# Swapping side chains on a minibinder against HBsu

The target is the bacterial DNA-binding protein HBsu.

Target sequence: MNKTELIKEIAEKADGSQSEAQRFFEAFEAVVEDELKKGEDIQITGFGKFYVQKRAAREGVNPQTKEKMKIPASKVPKFTAGNRLKDSIK

Starting binder: MSKKELLRIIIALLRLTLEIMERVGRELYGPGAVEEAEAAEAEEEEPEGVYGFRSMRRLIRRLEAQ

Here is the predicted structure of the unmutated complex.
């Protein structure tokens, strides 16, 4: 199922139009993106949580030169599945 | 709703989640950030139920095979 098919299914289940569902999805995507860019999380009870994991600066080893190197801090988007989702997909 | 219909909707929601995560990664950290995060993810052992780019793709593929 692609995004267009998902929008159609949600419109049918919500008893609404596809154009309304599409606008909702575009707004949903924008809100999630904006919150994650700020470093905030979004928790949808039963489904899961979108968040950004901070990775601390650390020392590693360059596998080619065997020299120590510093690995800078970074941020990685993550998703944690909620219990209802886990039960549905097991 | 049947279990198959529910699974199809869940897979689509997970794909949307992955698309959002990838877009945020590229916009915040530039091209290559997603690939770099995937490489780091492969080096780390992640707890059950926590998903990054690589593990989310793997979950989706596993569910689609059911």
């Amino acid at each position: 199922m692609n995004k267009t098919e998902l929008i159609k299914e949600i419109a049918e289940k919500a008893d609404g139009s596809q154009s309304e569902a599409q606008r909702f999805f575009e707004a949903f995507e924008a809100v999630v993106e904006d919150e994650l860019k700020k470093g905030e999380d979004i928790q949808i009870t039963g489904f899961g949580k979108f968040y950004v994991q901070k990775r601390a600066a650390r020392e590693g080893v360059n596998p080619q030169t065997k020299e120590k190197m510093k690995i800078p801090a970074s941020k990685v988007p993550k998703f944690t599945a909620g219990n209802r989702l886990k039960d549905s997909i097991k | 709703m049947s279990k198959k219909e529910l699974l199809r909707i869940i897979i689509a929601l997970l794909r949307l989640t992955l698309e959002i995560m990838e877009r945020v990664g590229r916009e915040l950290y530039g091209p290559g950030a997603v690939e770099e995060a995937e490489a780091a993810e492969a080096e780390e052992e992640e707890p059950e139920g926590v998903y990054g780019f690589r593990s989310m793709r793997r979950l989706i593929r596993r569910l689609e095979a059911q």

All structures and outcomes here are computed predictions, and none has been checked by measurement.

## 1. Tyr51Trp

Tyr51Trp is worth a look, because it is predicted to impair binding. The binder's Tyr51 sits in a loop and forms a backbone-to-backbone hydrogen bond with target Phe79. Tryptophan could make the same bond in principle, but the model no longer places the binder reliably, so perhaps the larger ring disturbs the loop. The starting design remains the template, the best design so far.

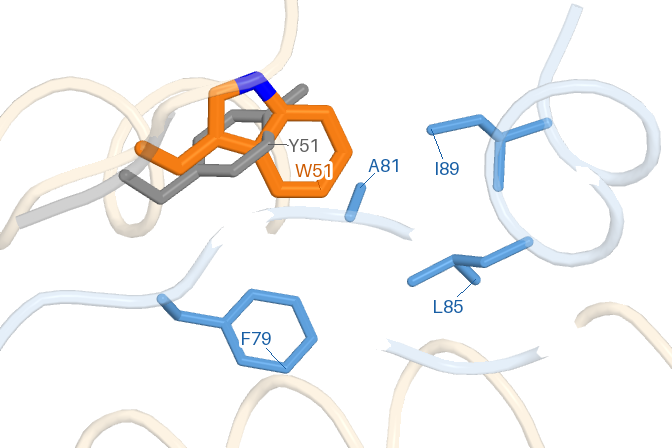
Tyr51Trp near target Phe79, Ala81, Leu85 and Ile89, with the old side chain in gray, the new one in orange and target residues in blue. Dashes in these pictures mark polar contacts in a single prediction; the discussion ignores those that don't recur across predictions.

## 2. Tyr29His

Tyr29His appears to improve predicted binding. On the binder's helix 1, Tyr29 rests against target Lys75. Histidine keeps that contact, touches target Ser74 and hydrogen-bonds to the Lys75 backbone, although binder Leu28 loses target Lys37. The smaller polar ring may fit this strand more comfortably. His29 joins the template.

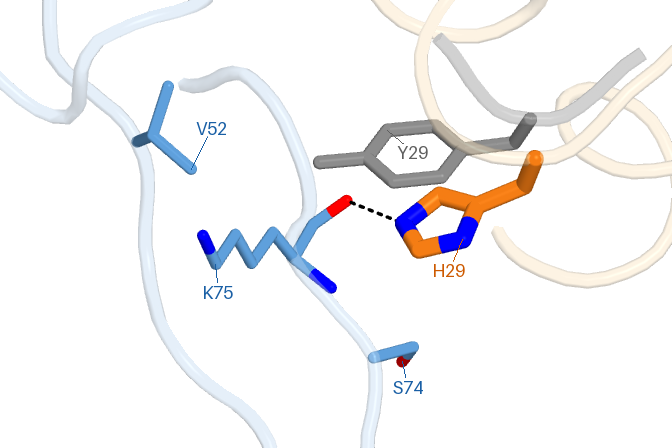
Tyr29His beside target Val52, Ser74 and Lys75.

## 3. Ala12Phe + Leu13Tyr + Leu14Phe + Leu16Ala

Carrying these four swaps, the binder is expected to bind far more weakly than the template. All lie on helix 1, where Ala12 meets target Met1 and Leu6, Leu13 meets Phe47, Leu14 grazes Phe79 and Leu85, and Leu16 meets Phe25, Phe28 and Glu29.

The candidate has no dependable binding position. Three new rings may crowd this hydrophobic surface while alanine leaves a gap, but no single swap can be blamed. None is kept.

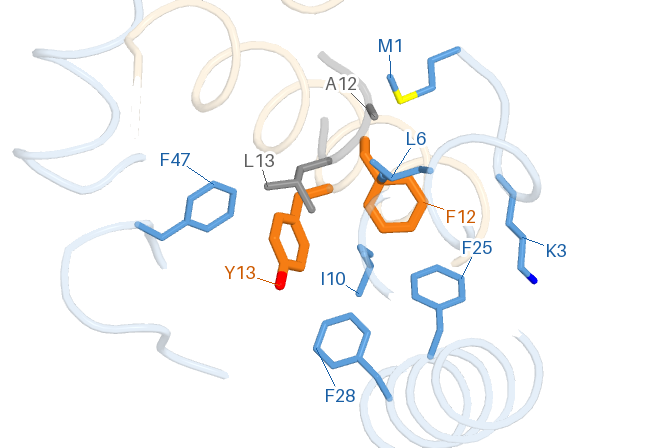
Ala12Phe and Leu13Tyr among target Met1, Lys3, Leu6, Ile10, Phe25, Phe28 and Phe47.

## 4. Glu5Lys + Glu43Leu

Glu5Lys + Glu43Leu is likely an improvement. On helix 1, Glu5 has no consistent partner, whereas lysine forms a salt bridge with target Glu9. On helix 2, Glu43 only brushes target Arg58, and leucine makes no lasting contact. The new charge pair is a plausible explanation, though the swaps are not tested separately. Both enter the template.

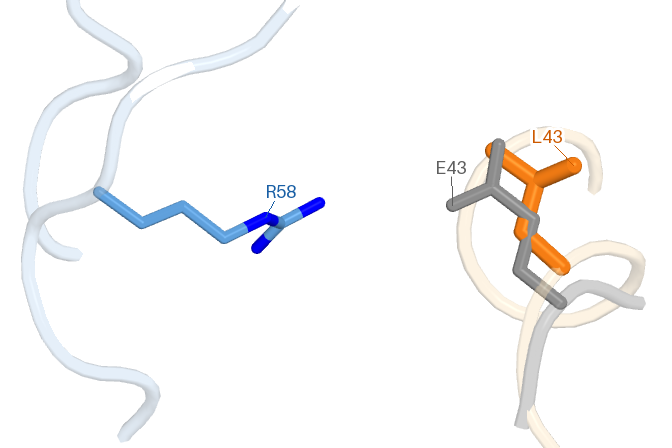
Glu43Leu near target Arg58.

## 5. Ala12Tyr

Predicted affinity after Ala12Tyr: about the same. This helix 1 alanine touches target Met1 and Leu6, while tyrosine trades Met1 for Asn2, Lys3 and Phe25. Nearby contacts shift too, and binder Arg23 loses its salt bridge to target Glu29. Gains and losses may cancel, so touching more residues need not help. The template keeps Ala12.

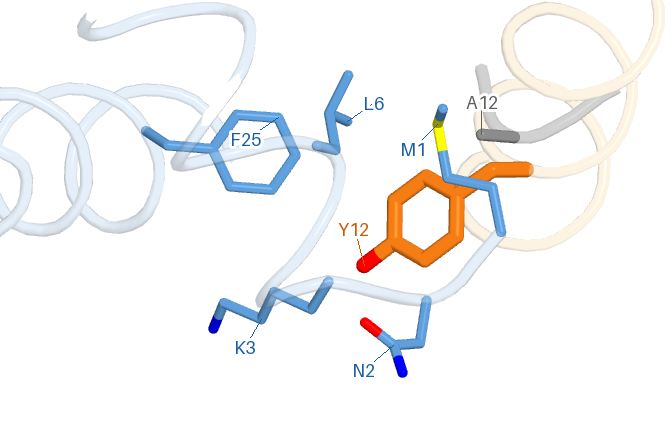
Ala12Tyr with target Met1, Asn2, Lys3, Leu6 and Phe25.

## 6. Val24Ala

Val24Ala deserves attention because it weakens modelled binding. From helix 1, valine reaches target Glu33, Leu36 and Pro77, but alanine reaches only Leu36. Binder Leu28 picks up contacts, while binder Glu27 ends up near the like charge of target Glu33. Valine's two methyl groups probably fill a space that alanine cannot, and Val24 stays.

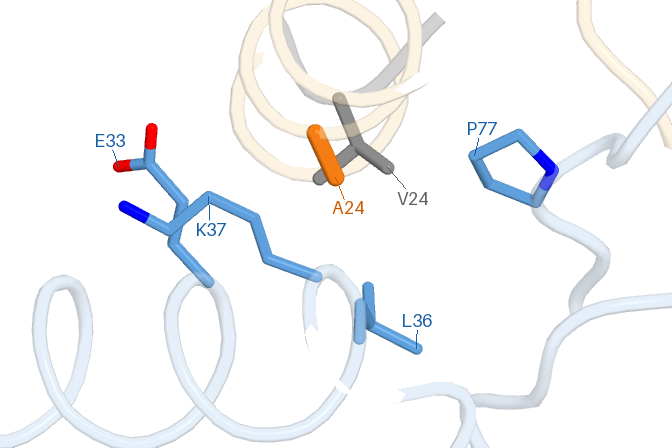
Val24Ala amid target Glu33, Leu36, Lys37 and Pro77.

## 7. Leu16Val

Leu16Val appears to strengthen binding in the model. Valine keeps this helix 1 position's contacts with target Phe25 and Glu29 and adds Lys3. Binder Leu13 now reaches target Leu6, and binder Ile20 reaches target Glu33.

A compact hydrophobic side chain may let the helix settle better. That seems to outweigh a cost at binder Arg23, which loses its bridge to target Glu29 and approaches the positive Lys3. Val16 is carried forward.

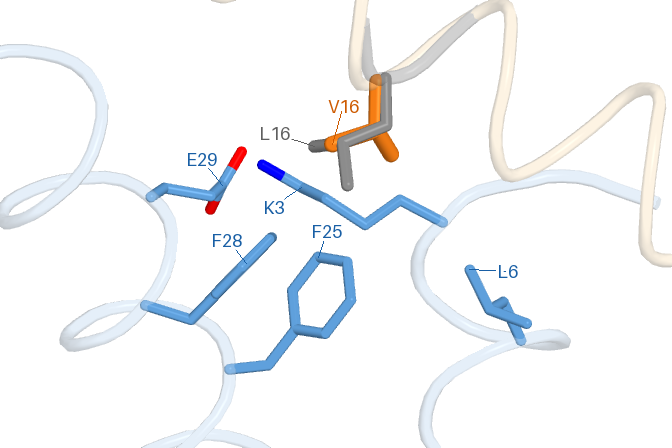
Leu16Val with target Lys3, Leu6, Phe25, Phe28 and Glu29.

## 8. Ala40Glu

With Ala40Glu, the binder forms a predicted interaction that roughly matches the template's. Ala40, on helix 2, hardly reaches target Arg55. Glutamate lies against it and forms salt bridges with both Arg55 and Arg58. The contacts don't explain the flat result, though charge pairs often repay little more than the cost of shedding water. The swap is not kept.

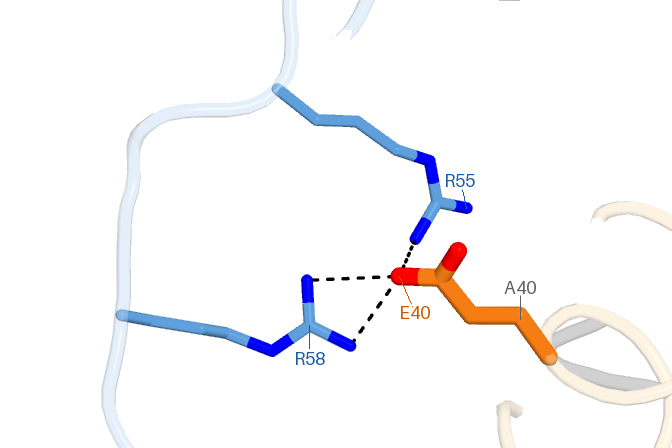
Ala40Glu facing target Arg55 and Arg58.

## 9. Val16Met + His29Tyr

Val16Met + His29Tyr is likely a setback. Methionine retains target Phe25 and Glu29 but exchanges Lys3 for Phe28, and binder Leu14 loses target Phe47. Tyrosine gives up target Ser74 yet keeps the hydrogen bond to the Lys75 backbone, so that bond is not unique to histidine.

Both swaps restore bulk where smaller residues did better in candidates 2 and 7, and either could be responsible. The template is unchanged.

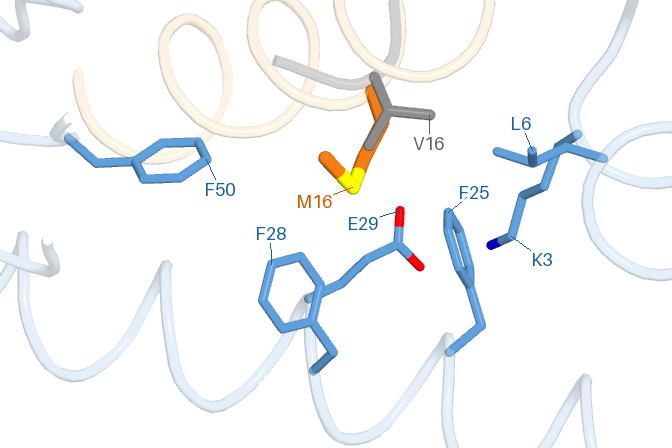
Val16Met with target Lys3, Leu6, Phe25, Phe28, Glu29 and Phe50.

## 10. Gly25Gln

Computed affinity after Gly25Gln: improved. Gly25, on helix 1, scarcely meets target Pro77, while glutamine lies against the proline ring. Glutamine also favors a helix more than glycine does, so better contact and a steadier helix could both contribute. Gln25 goes into the template.

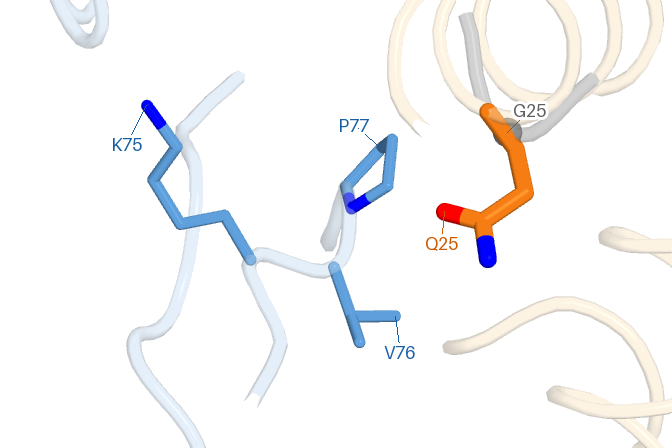
Gly25Gln beside target Lys75, Val76 and Pro77.

## 11. Leu63Trp

Leu63Trp is worth a look, as it sharply impairs predicted binding. Leucine and tryptophan both touch target Ile89 from helix 3, so the ring gains no new partner, and binder Leu14 loses target Phe47. The extra bulk may shift how the helices sit, but the contacts hardly explain so large a drop. Leu63 stays.

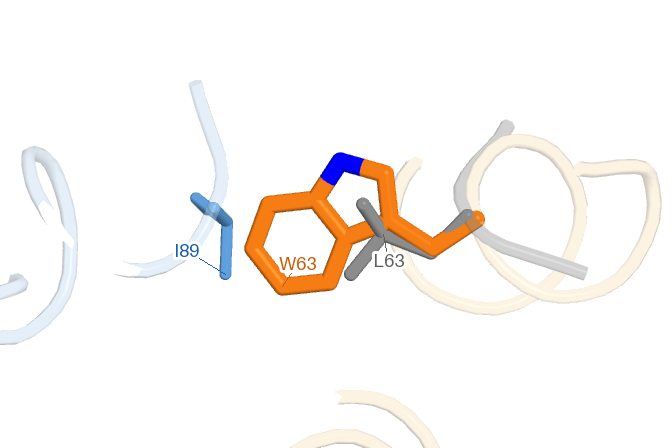
Leu63Trp against target Ile89.

## 12. Met21Gln + Leu43Phe + Glu44Lys + Gly49Trp

This set appears to improve modelled binding. On helix 1, Met21 touches target Pro77 and Lys78. Glutamine gives up Lys78 but adds a hydrogen bond to the Pro77 backbone. On helix 2, Leu43 only skims the target, whereas phenylalanine nestles against Gly60, Val61, Asn62, Pro63, Met69 and Ile71.

In the binder's loop, Trp49 preserves glycine's backbone hydrogen bond with target Ala81 and adds contacts with Ala81, Lys86, Ile89 and Lys90. Lys44 turns a salt bridge with target Arg55 into a like-charge pairing, but binder Glu46 takes over the bridge.

The two rings plausibly help by burying more surface, though this candidate cannot divide the credit. All four swaps join the template.

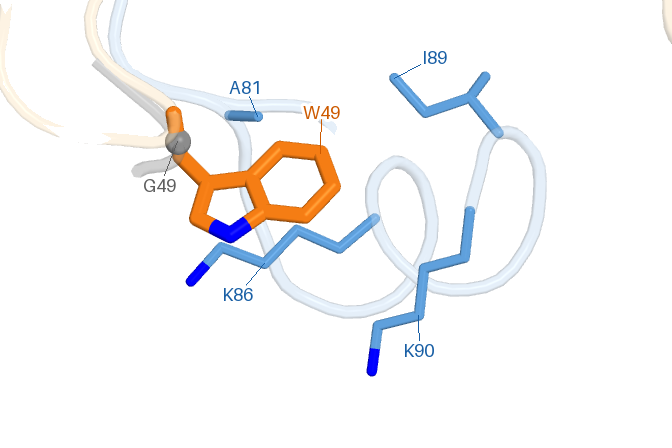
Gly49Trp with target Ala81, Lys86, Ile89 and Lys90.

## 13. Glu19Phe + Val24His

Carrying Glu19Phe + Val24His, the binder is predicted to hold the target much more weakly than the template does. Phenylalanine removes the like-charge pairing of binder Glu19 with target Glu29, while histidine replaces the valine nestled among target Glu33, Leu36 and Pro77. No reliable bound arrangement emerges. A larger, polar ring may not fit valine's space, but Phe19 could also be at fault. Neither is kept.

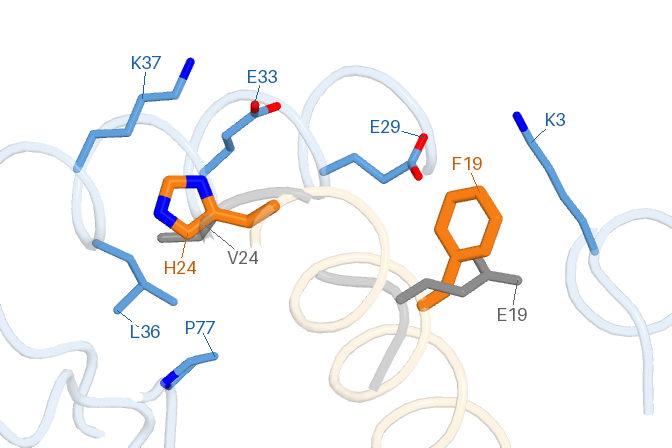
Val24His and Glu19Phe near target Lys3, Glu29, Glu33, Leu36, Lys37 and Pro77.

## 14. Val16Gln + His29Asn + Phe43Glu + Trp49Asp

This combination is likely a major setback. Gln16 keeps target Lys3 and Phe25 but loses Glu29. Asn29 holds the hydrogen bond to the target's Lys75 backbone without resting against that residue. Glu43 loses the whole patch that phenylalanine covers. Asp49 keeps the backbone bond to target Ala81 and forms a salt bridge with Lys86, but lets go of Ile89 and Lys90.

Polar groups seem a poor substitute for so much close contact, although the individual shares are unknown. The template stands.

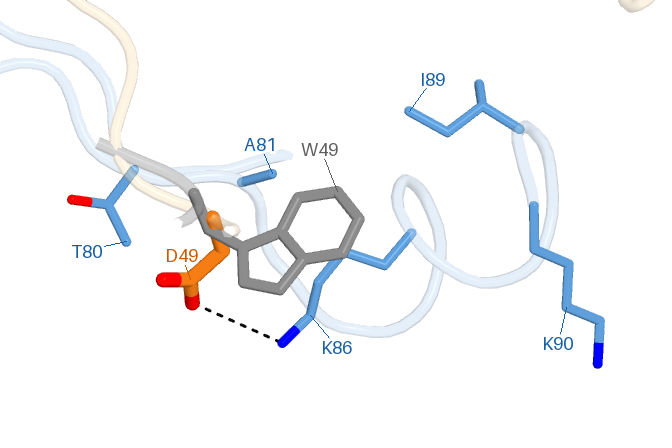
Trp49Asp near target Thr80, Ala81, Lys86, Ile89 and Lys90.

## 15. Ala42Asp + Trp49Asp

Expected affinity after Ala42Asp + Trp49Asp: reduced. On helix 2, Ala42 brushes target Pro63, and aspartate finds no stable partner. Asp49 again keeps the Ala81 backbone bond and pairs with target Lys86, while the ring's broad contacts disappear. That loss is the more obvious suspect, but Asp42 may contribute. Both swaps are dropped.

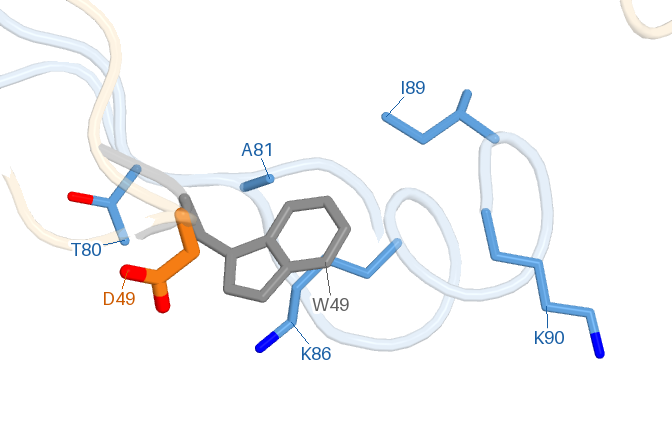
Trp49Asp with target Thr80, Ala81, Lys86, Ile89 and Lys90.

## 16. Ile9Met

Ile9Met merits attention because it greatly weakens predicted binding. Ile9, on helix 1, touches target Met1, and with methionine the model cannot settle on a trustworthy complex. The branched shape may matter to the local fit, but that contact explains little of so large an effect. Ile9 stays.

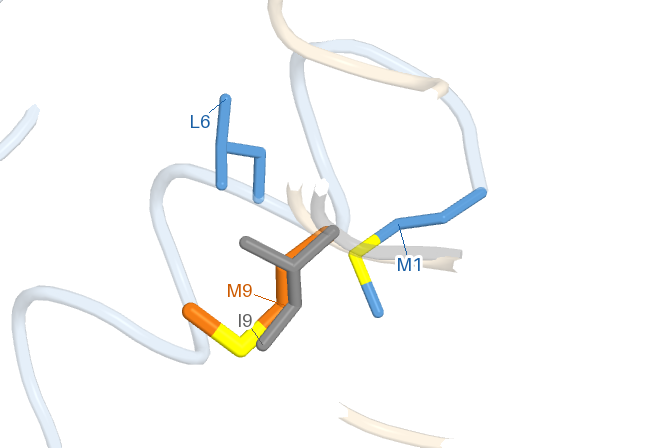
Ile9Met near target Met1 and Leu6, with the variant laid onto the earlier design's pose.

## 17. Trp49Asp

Trp49Asp alone appears to impair computed binding. The backbone bond to target Ala81 survives, and aspartate touches Lys86 and forms a salt bridge with it. Contacts with target Ile89 and Lys90 vanish, and binder Glu46 loses its bridge to target Arg55.

This isolates position 49 and suggests that the ring's coverage is worth more than the charge pair. The loss is smaller than in candidate 14, so the other swaps probably add to the damage there. Trp49 stays.

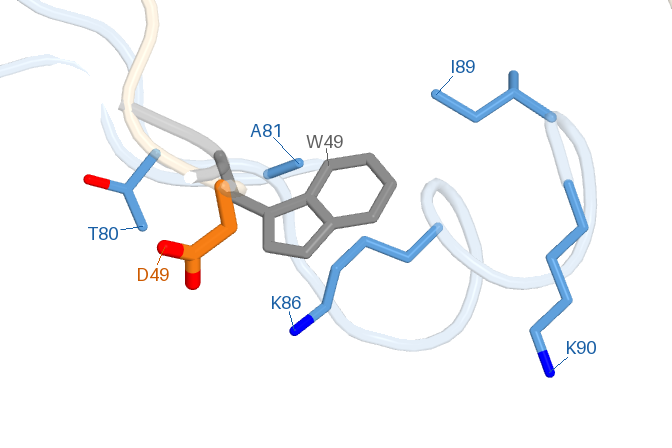
Trp49Asp alongside target Thr80, Ala81, Lys86, Ile89 and Lys90.

## The best design and what HBsu favors

Candidate 12 is the best overall, with a confidently modelled interface and far better predicted binding than the start. Relative to that start, it carries Glu5Lys + Leu16Val + Met21Gln + Gly25Gln + Tyr29His + Glu43Phe + Glu44Lys + Gly49Trp.

Final binder: MSKKKLLRIIIALLRVTLEIQERVQRELHGPGAVEEAEAAEAFKEEPEWVYGFRSMRRLIRRLEAQ

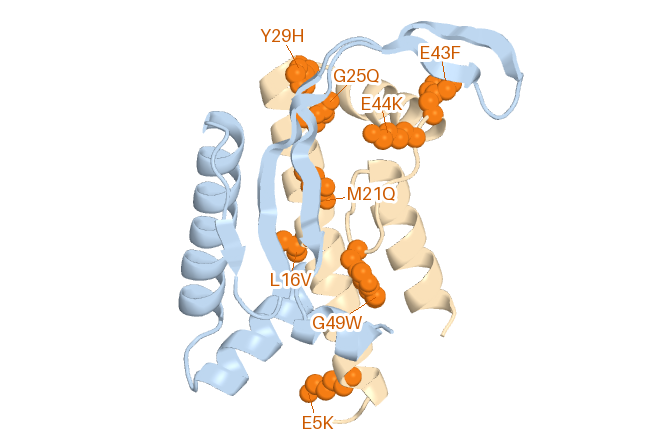
The whole final complex, with the target in pale blue, the binder in pale orange and side chains that differ from the start as orange spheres.

The predictions favor modest hydrophobic side chains along the binder's helix 1: Ile9 against target Met1, Leu13 against Leu6 and Phe47, Val16 against Phe25, and Val24 between Leu36 and Pro77. Toward that helix's end, they favor polar residues lying along the target's Lys75 to Pro77 strand, namely Gln25 and His29, with Gln21 supported only as part of a group.

Large rings suit binder position 49, beside target Lys86 and Ile89, and probably position 43, against the target's Gly60 to Ile71 stretch. The favored design also keeps backbone hydrogen bonds from binder residues 49 and 51 to target Ala81 and Phe79, and Leu63 against target Ile89.

The predictions argue against tryptophan at binder positions 51 or 63, methionine at 9, alanine at 24 and several new rings at once in helix 1. Salt bridges are a less dependable gain. Binder Lys5 may help by pairing with target Glu9, but Glu40 brings no clear benefit, and Asp49 does not make up for the tryptophan it replaces.